Replacements in a nanobody designed against peptidase M15

The target is peptidase M15 from Fibrobacter, possibly a single domain of the protein.

Target sequence: MKSEKIFPNFTLKEMLSTSTGLPNFPETWEQFVNLHSLAGFLQCVRNIYGKPIIVNSAFRSEAVNEKAGGVKSSYHLKGLAADIRGTDAKGNAELLGILKRNISQIDQLIAYRSVTSKRIRFIHVGLPEAEKKPRMQVMEK

Starting nanobody, numbered sequentially along the chain: QVQLVESGGGLVQVGGSLRLSCVVSGSVFNNWPMGWYRQAPGKRREMVADIITESSIKYAGSVKGRFTISRDNAKKTSYLQMNNVKPEDTGVYYCRLRPAFSYWGQGTQVTVSS

Every structure and outcome here is a computer's prediction, and none is a laboratory measurement.

1. The first design is N31P, in CDR1. Asn31 rests against the target's Ile6 and hydrogen-bonds to its backbone. With N31P applied, binding is presumably enhanced. Pro31 lies against the neighbouring Phe7, the binder's Asn30 gains a hydrogen bond to the backbone of target Gly40, and its Phe101 moves from target Gln105 to Pro128 and Pro134. The gain may come from this wider resettling more than from proline itself. N31P joins the parent sequence, the best design so far.

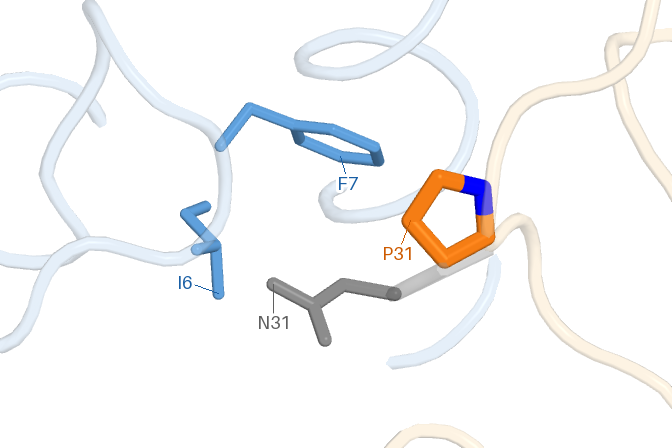
N31P beside the target's Ile6 and Phe7, with the old side chain gray, the new one orange and target residues blue. Throughout, dashed lines are the polar contacts of just the one model drawn; a bond that most other predictions lack is treated as absent in the text.

2. K58Y changes a CDR2 lysine that lies against the target's Trp29. In terms of binding, it presumably makes the binder far inferior to the parent sequence. No reliable bound structure emerges, so there are no new contacts to inspect. Lysine's flexible chain may fit along the tryptophan in a way that a rigid, bulky ring cannot. Lys58 stays.

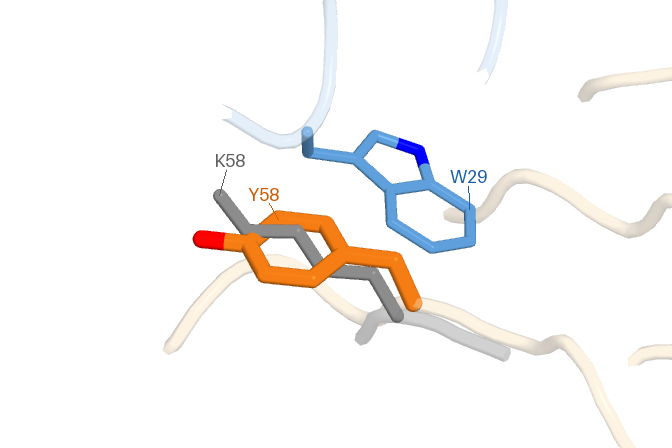
K58Y beside the target's Trp29.

3. R98Q replaces a CDR3 arginine that forms a salt bridge with the target's Glu30, touches Val33, hydrogen-bonds to Asn34 and reaches Ser37 through a backbone hydrogen bond. Set against the parent sequence, the variant is predicted to bind far worse, and it cannot be placed on the target with confidence. Glutamine is shorter and uncharged, and probably cannot sustain this network. Arg98 is retained.

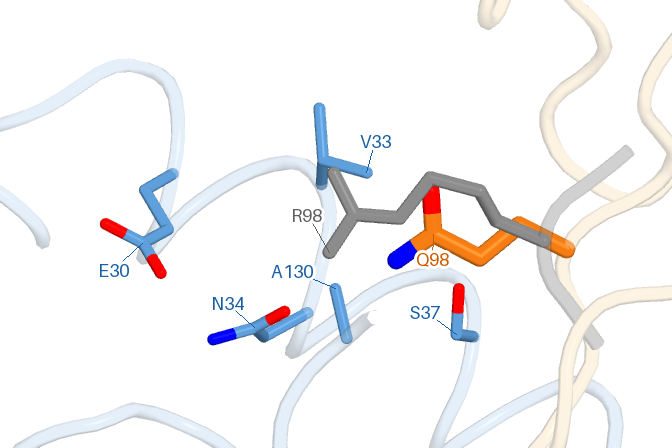
R98Q with the target's Glu30, Val33, Asn34, Ser37 and Ala130.

4. P99A alters the next CDR3 residue, a proline that only grazes the target's Ser37 and Leu127. With this replacement, binding is presumably enhanced. Ala99 just brushes Ser37, while the binder's Phe101 regains target Gln105 and its Ser102 loses a hydrogen bond to target Glu131. Since alanine adds no contact of its own, removing proline's backbone constraint may be what lets the loop sit better. P99A is carried forward.

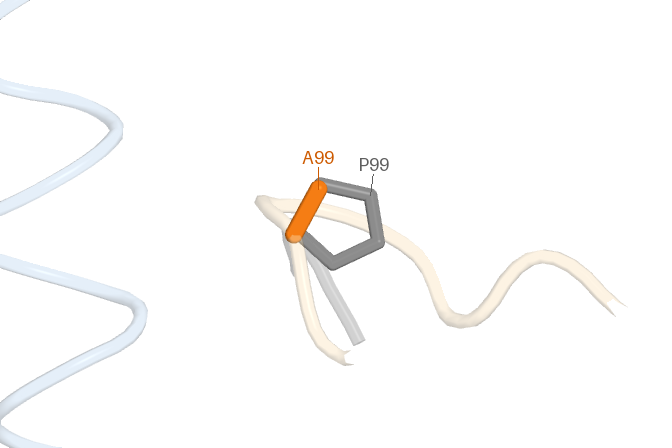
P99A, with no target residue close enough to be drawn.

5. F29Q is in CDR1. The binder's Phe29 touched the target's Phe7, Gln43 and Cys44 in the starting design, but has no consistent partner now. The replacement presumably makes the nanobody a far weaker binder than the parent sequence. Gln29 finds no lasting partner either, so the contacts do not explain the drop. The aromatic ring might support the shape of CDR1, and it stays.

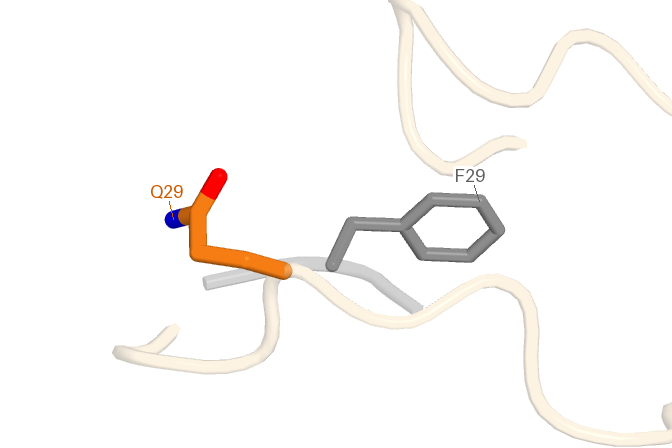
F29Q, with no target residue near enough to be shown.

6. S56L puts leucine in place of a CDR2 serine that lightly touches the target's Trp29 and Phe32. Compared with the parent sequence, its predicted binding is indistinguishable. Leu56 skims Trp29 and His36. Elsewhere, the binder's Arg98 trades its salt bridge with target Glu30 for contact with Ala130 and a hydrogen bond to the Pro128 backbone, and its Ser102 bonds to target Glu131 again. The leucine probably buries too little surface to help, and is not adopted.

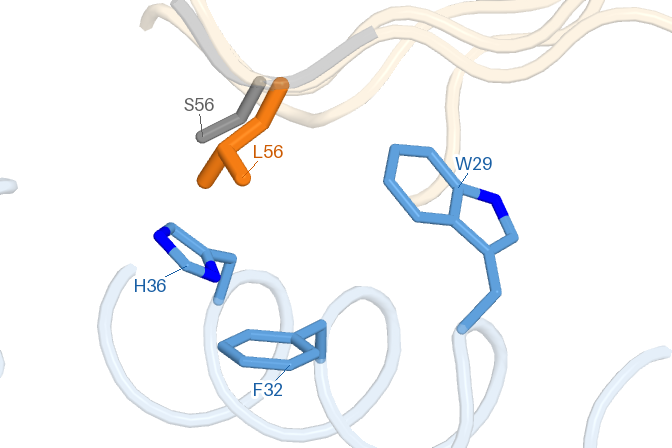
S56L near the target's Trp29, Phe32 and His36.

7. S102T adds a methyl group to a CDR3 serine that has no stable contact in the parent sequence. With S102T applied, binding is presumably maintained. Thr102 sits at the fringe of the target's Ala130 and Glu131, and the binder's Arg98 makes the same exchange as in design 6. Its salt bridge with target Glu30 therefore looks replaceable, even though the arginine matters. Ser102 remains.

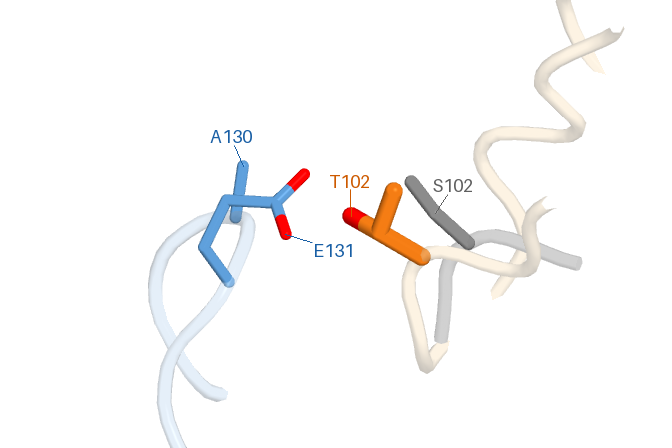
S102T near the target's Ala130 and Glu131.

8. R96G removes the side chain at the base of CDR3 that forms a salt bridge with the target's Glu131. For binding, this presumably leaves the design far below the parent sequence. The prediction no longer settles on a convincing complex. Glycine both deletes the charge pair and loosens the backbone, and either could be responsible. Arg96 is kept.

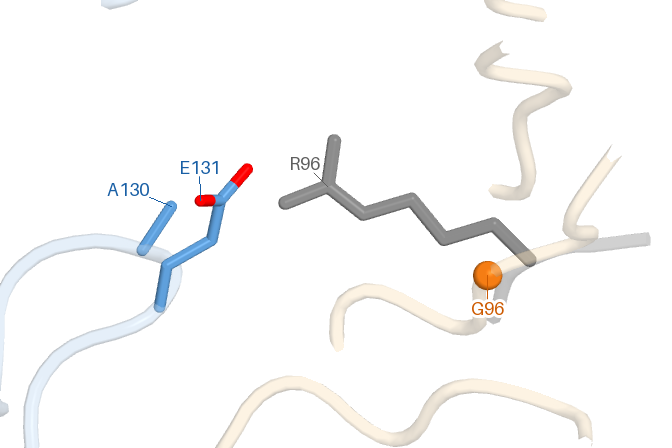
R96G beside the target's Ala130 and Glu131.

9. F101L changes a CDR3 phenylalanine that rests on the target's Gln105. Set against the parent sequence, the variant shows superior predicted binding. Leu101 keeps Gln105 and also reaches Pro128 and Pro134, while the binder's Ser102 recovers its hydrogen bond to target Glu131. Phenylalanine touched either the glutamine on the helix or the prolines in the loop, depending on the design. The smaller, branched leucine seems able to nestle among them all. F101L enters the parent sequence.

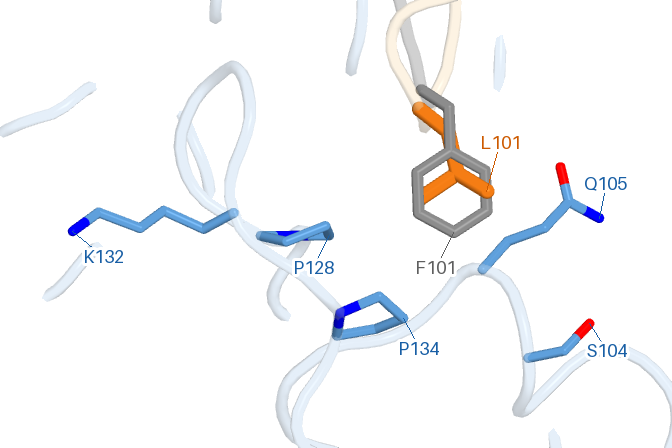
F101L among the target's Ser104, Gln105, Pro128, Lys132 and Pro134.

10. P31G returns to CDR1, where Pro31 lies against the target's Phe7. With glycine there, binding is presumably maintained. Gly31 hardly reaches Phe7, but the binder's Phe29 now meets target Phe7, Gly40 and Gln43. The binder's Asn30 and Pro33 lose target Phe7 and His36, respectively. The loop appears to have alternative ways to cover this surface, which argues against proline's rigidity as the reason for the gain in design 1. Pro31 stays.

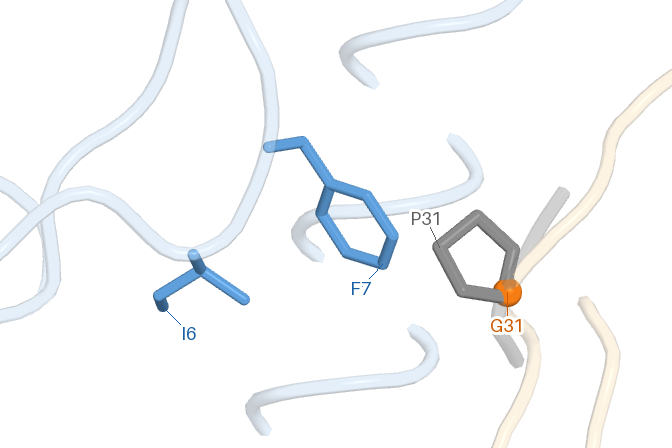
P31G beside the target's Ile6 and Phe7.

11. W32L shrinks a CDR1 tryptophan that spreads over Ser37, Gly40, Phe41 and Cys44 on a target helix. In terms of binding, it presumably leaves the binder on par with the parent sequence. Leu32 contacts the target's Phe7 instead, and the binder's Phe29 picks up target Pro8. The binder's Asn30 loses Phe7, and its Leu101 loses target Pro128. New nonpolar contacts may offset those given up, but with no net gain Trp32 is retained.

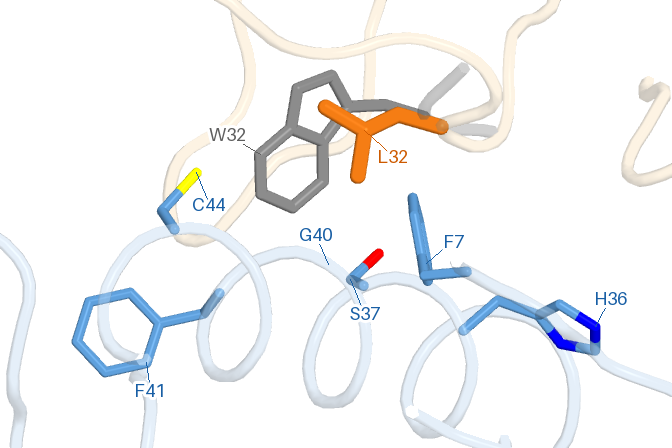
W32L with the target's Phe7, His36, Ser37, Gly40, Phe41 and Cys44.

12. A100F enlarges a CDR3 alanine that sits against the target's Phe41 and Leu127. Compared with the parent sequence, this variant is predicted to bind far more weakly. Phe100 keeps those partners and adds Gln105, but the binder's Leu101 loses both Gln105 and Pro128. The ring probably overfills a small space and displaces its neighbour, so a residue can gain contacts while the interface suffers. Ala100 remains.

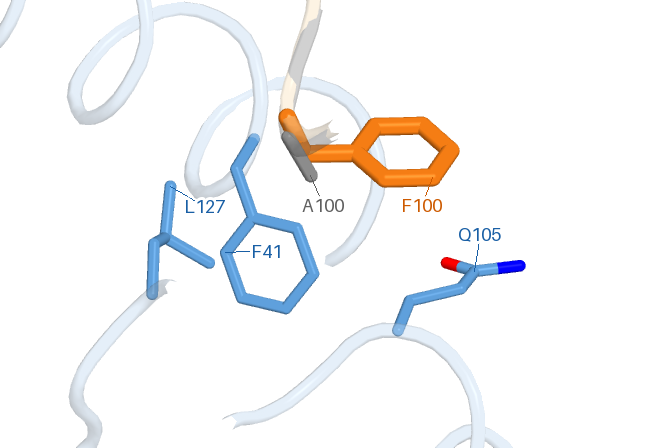
A100F with the target's Phe41, Gln105 and Leu127.

13. S56L comes up again, now in a parent sequence that carries F101L and whose Ser56 rests against the target's Trp29. With the replacement applied, binding is presumably maintained. Leu56 lies against the same tryptophan, and nothing changes elsewhere. As in design 6, extra hydrophobic bulk seems to add little at this spot, and the serine is kept.

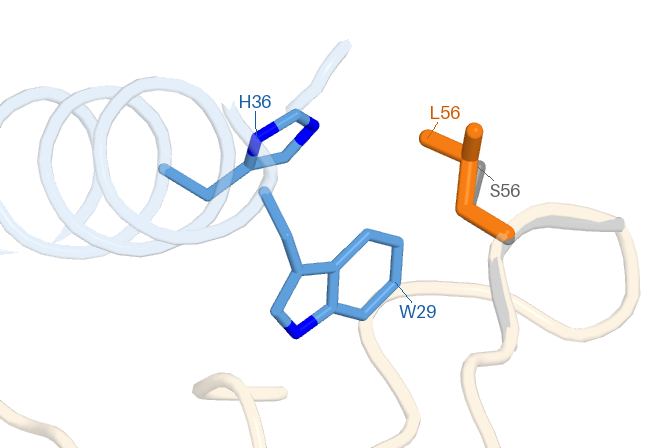
S56L near the target's Trp29 and His36.

14. N30T swaps one small polar residue for another in CDR1, where Asn30 touches the target's Phe7. It presumably makes the binder neither stronger nor weaker than the parent sequence. Thr30 preserves the contact, suggesting that Phe7 needs only a modest surface to lean on here, with no particular need for an amide. Asn30 stays.

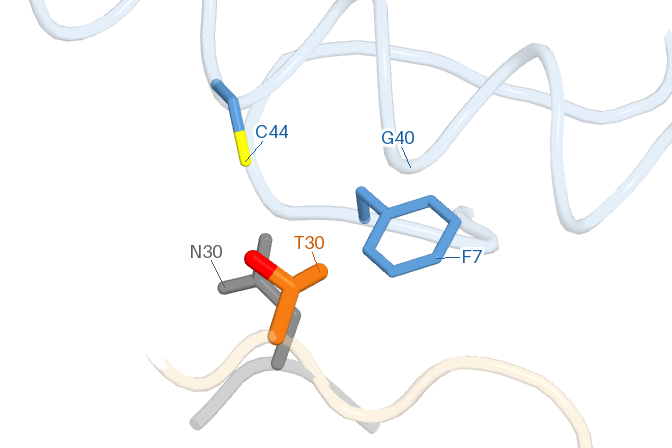
N30T with the target's Phe7, Gly40 and Cys44.

15. S55N changes a CDR2 serine that makes only glancing contact with the target's Glu4. Set against the parent sequence, the variant is indistinguishable in predicted binding. Asn55 has no persistent partner on the target. This position probably faces mostly solvent, where either polar side chain is comfortable, and Ser55 is retained.

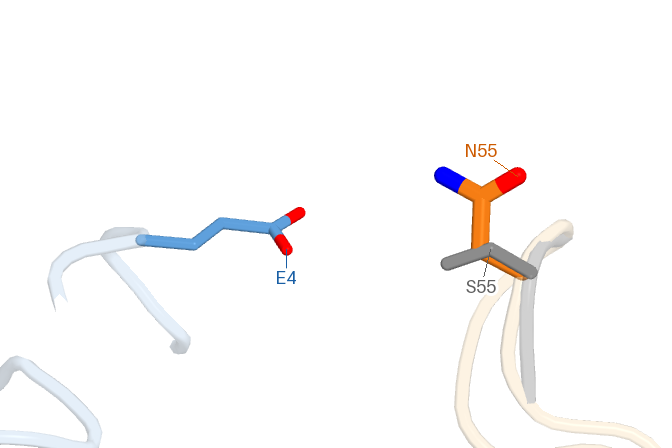
S55N near the target's Glu4.

16. D50E lengthens a CDR2 aspartate that both touches and hydrogen-bonds to the target's Trp29. With D50E applied, binding is presumably unchanged. Glu50 makes the same interactions. Either carboxylate could accept a hydrogen bond from the indole NH, and there appears to be room for the extra methylene. Asp50 remains.

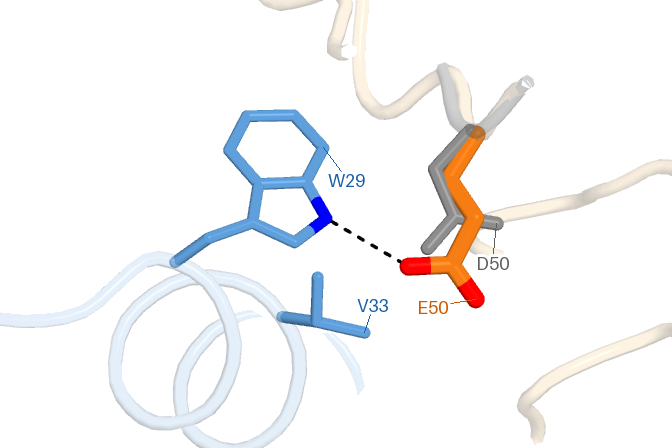
D50E beside the target's Trp29 and Val33.

17. W32Y puts a different aromatic residue in place of the CDR1 tryptophan covering the target's Ser37, Gly40, Phe41 and Cys44. In terms of binding, it presumably matches the parent sequence. Tyr32 keeps Ser37 and Gly40 and hydrogen-bonds to the Gly40 backbone, but gives up Phe41 and Cys44, while the binder's Leu101 loses target Pro128. The new bond may compensate for the smaller footprint. Trp32 is kept.

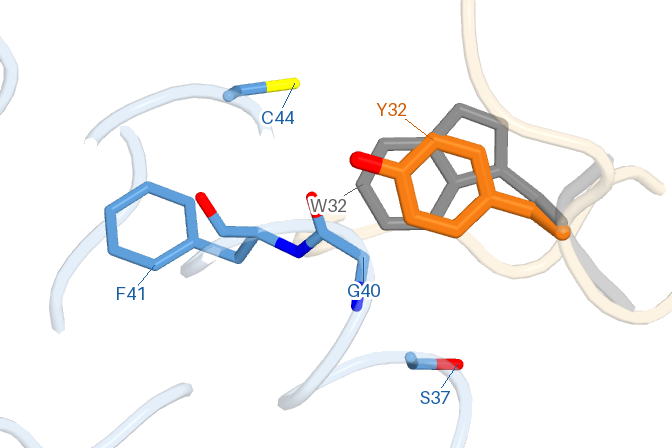
W32Y with the target's Ser37, Gly40, Phe41 and Cys44.

The best design overall is N31P/P99A/F101L. It is predicted to bind far better than the starting nanobody, and its interface is modelled with confidence.

Final sequence: QVQLVESGGGLVQVGGSLRLSCVVSGSVFNPWPMGWYRQAPGKRREMVADIITESSIKYAGSVKGRFTISRDNAKKTSYLQMNNVKPEDTGVYYCRLRAALSYWGQGTQVTVSS

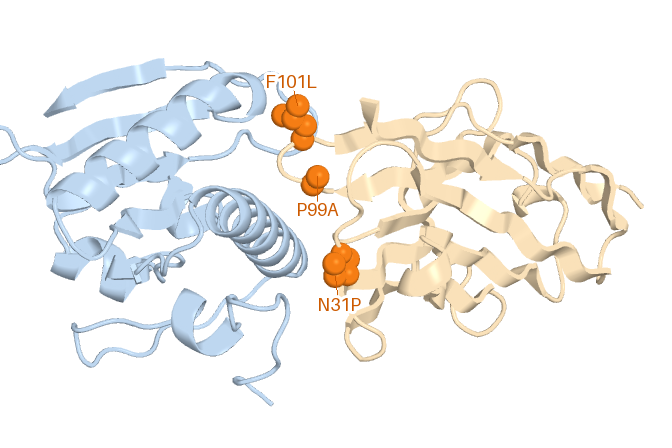
The whole final complex, with the target pale blue, the binder pale orange and the side chains that differ from the start as orange spheres.

Against this target, the predictions favor a binder that covers the helical surface from Trp29 to Cys44 and extends CDR3 toward Gln105 and the loop from Leu127 to Pro134. In CDR3, they favor arginine at 96 to pair with target Glu131, which also hydrogen-bonds to the binder's Ser102 and framework Trp104. A second arginine, at 98, links the target's helix and loop. The tip of CDR3 does best with alanine rather than proline at 99, a small side chain at 100 against target Phe41 and Leu127, and leucine at 101 among target Gln105, Pro128 and Pro134.

Around the target's Trp29, the predictions favor lysine at binder position 58 and accept either acidic residue at 50. The binder's Pro33 and Ile52 supply nonpolar contact with the same helix, though neither is varied here. In CDR1, Phe29 is worth keeping despite its lack of steady contacts, position 31 takes proline or glycine, and position 32 accepts tryptophan, tyrosine or leucine. Binder positions 30, 55, 56 and 102 tolerate the replacements tried without benefiting from them. The changes to avoid, on these predictions, are removing either CDR3 arginine, making position 29 polar, and placing a bulky aromatic ring at 58 or 100.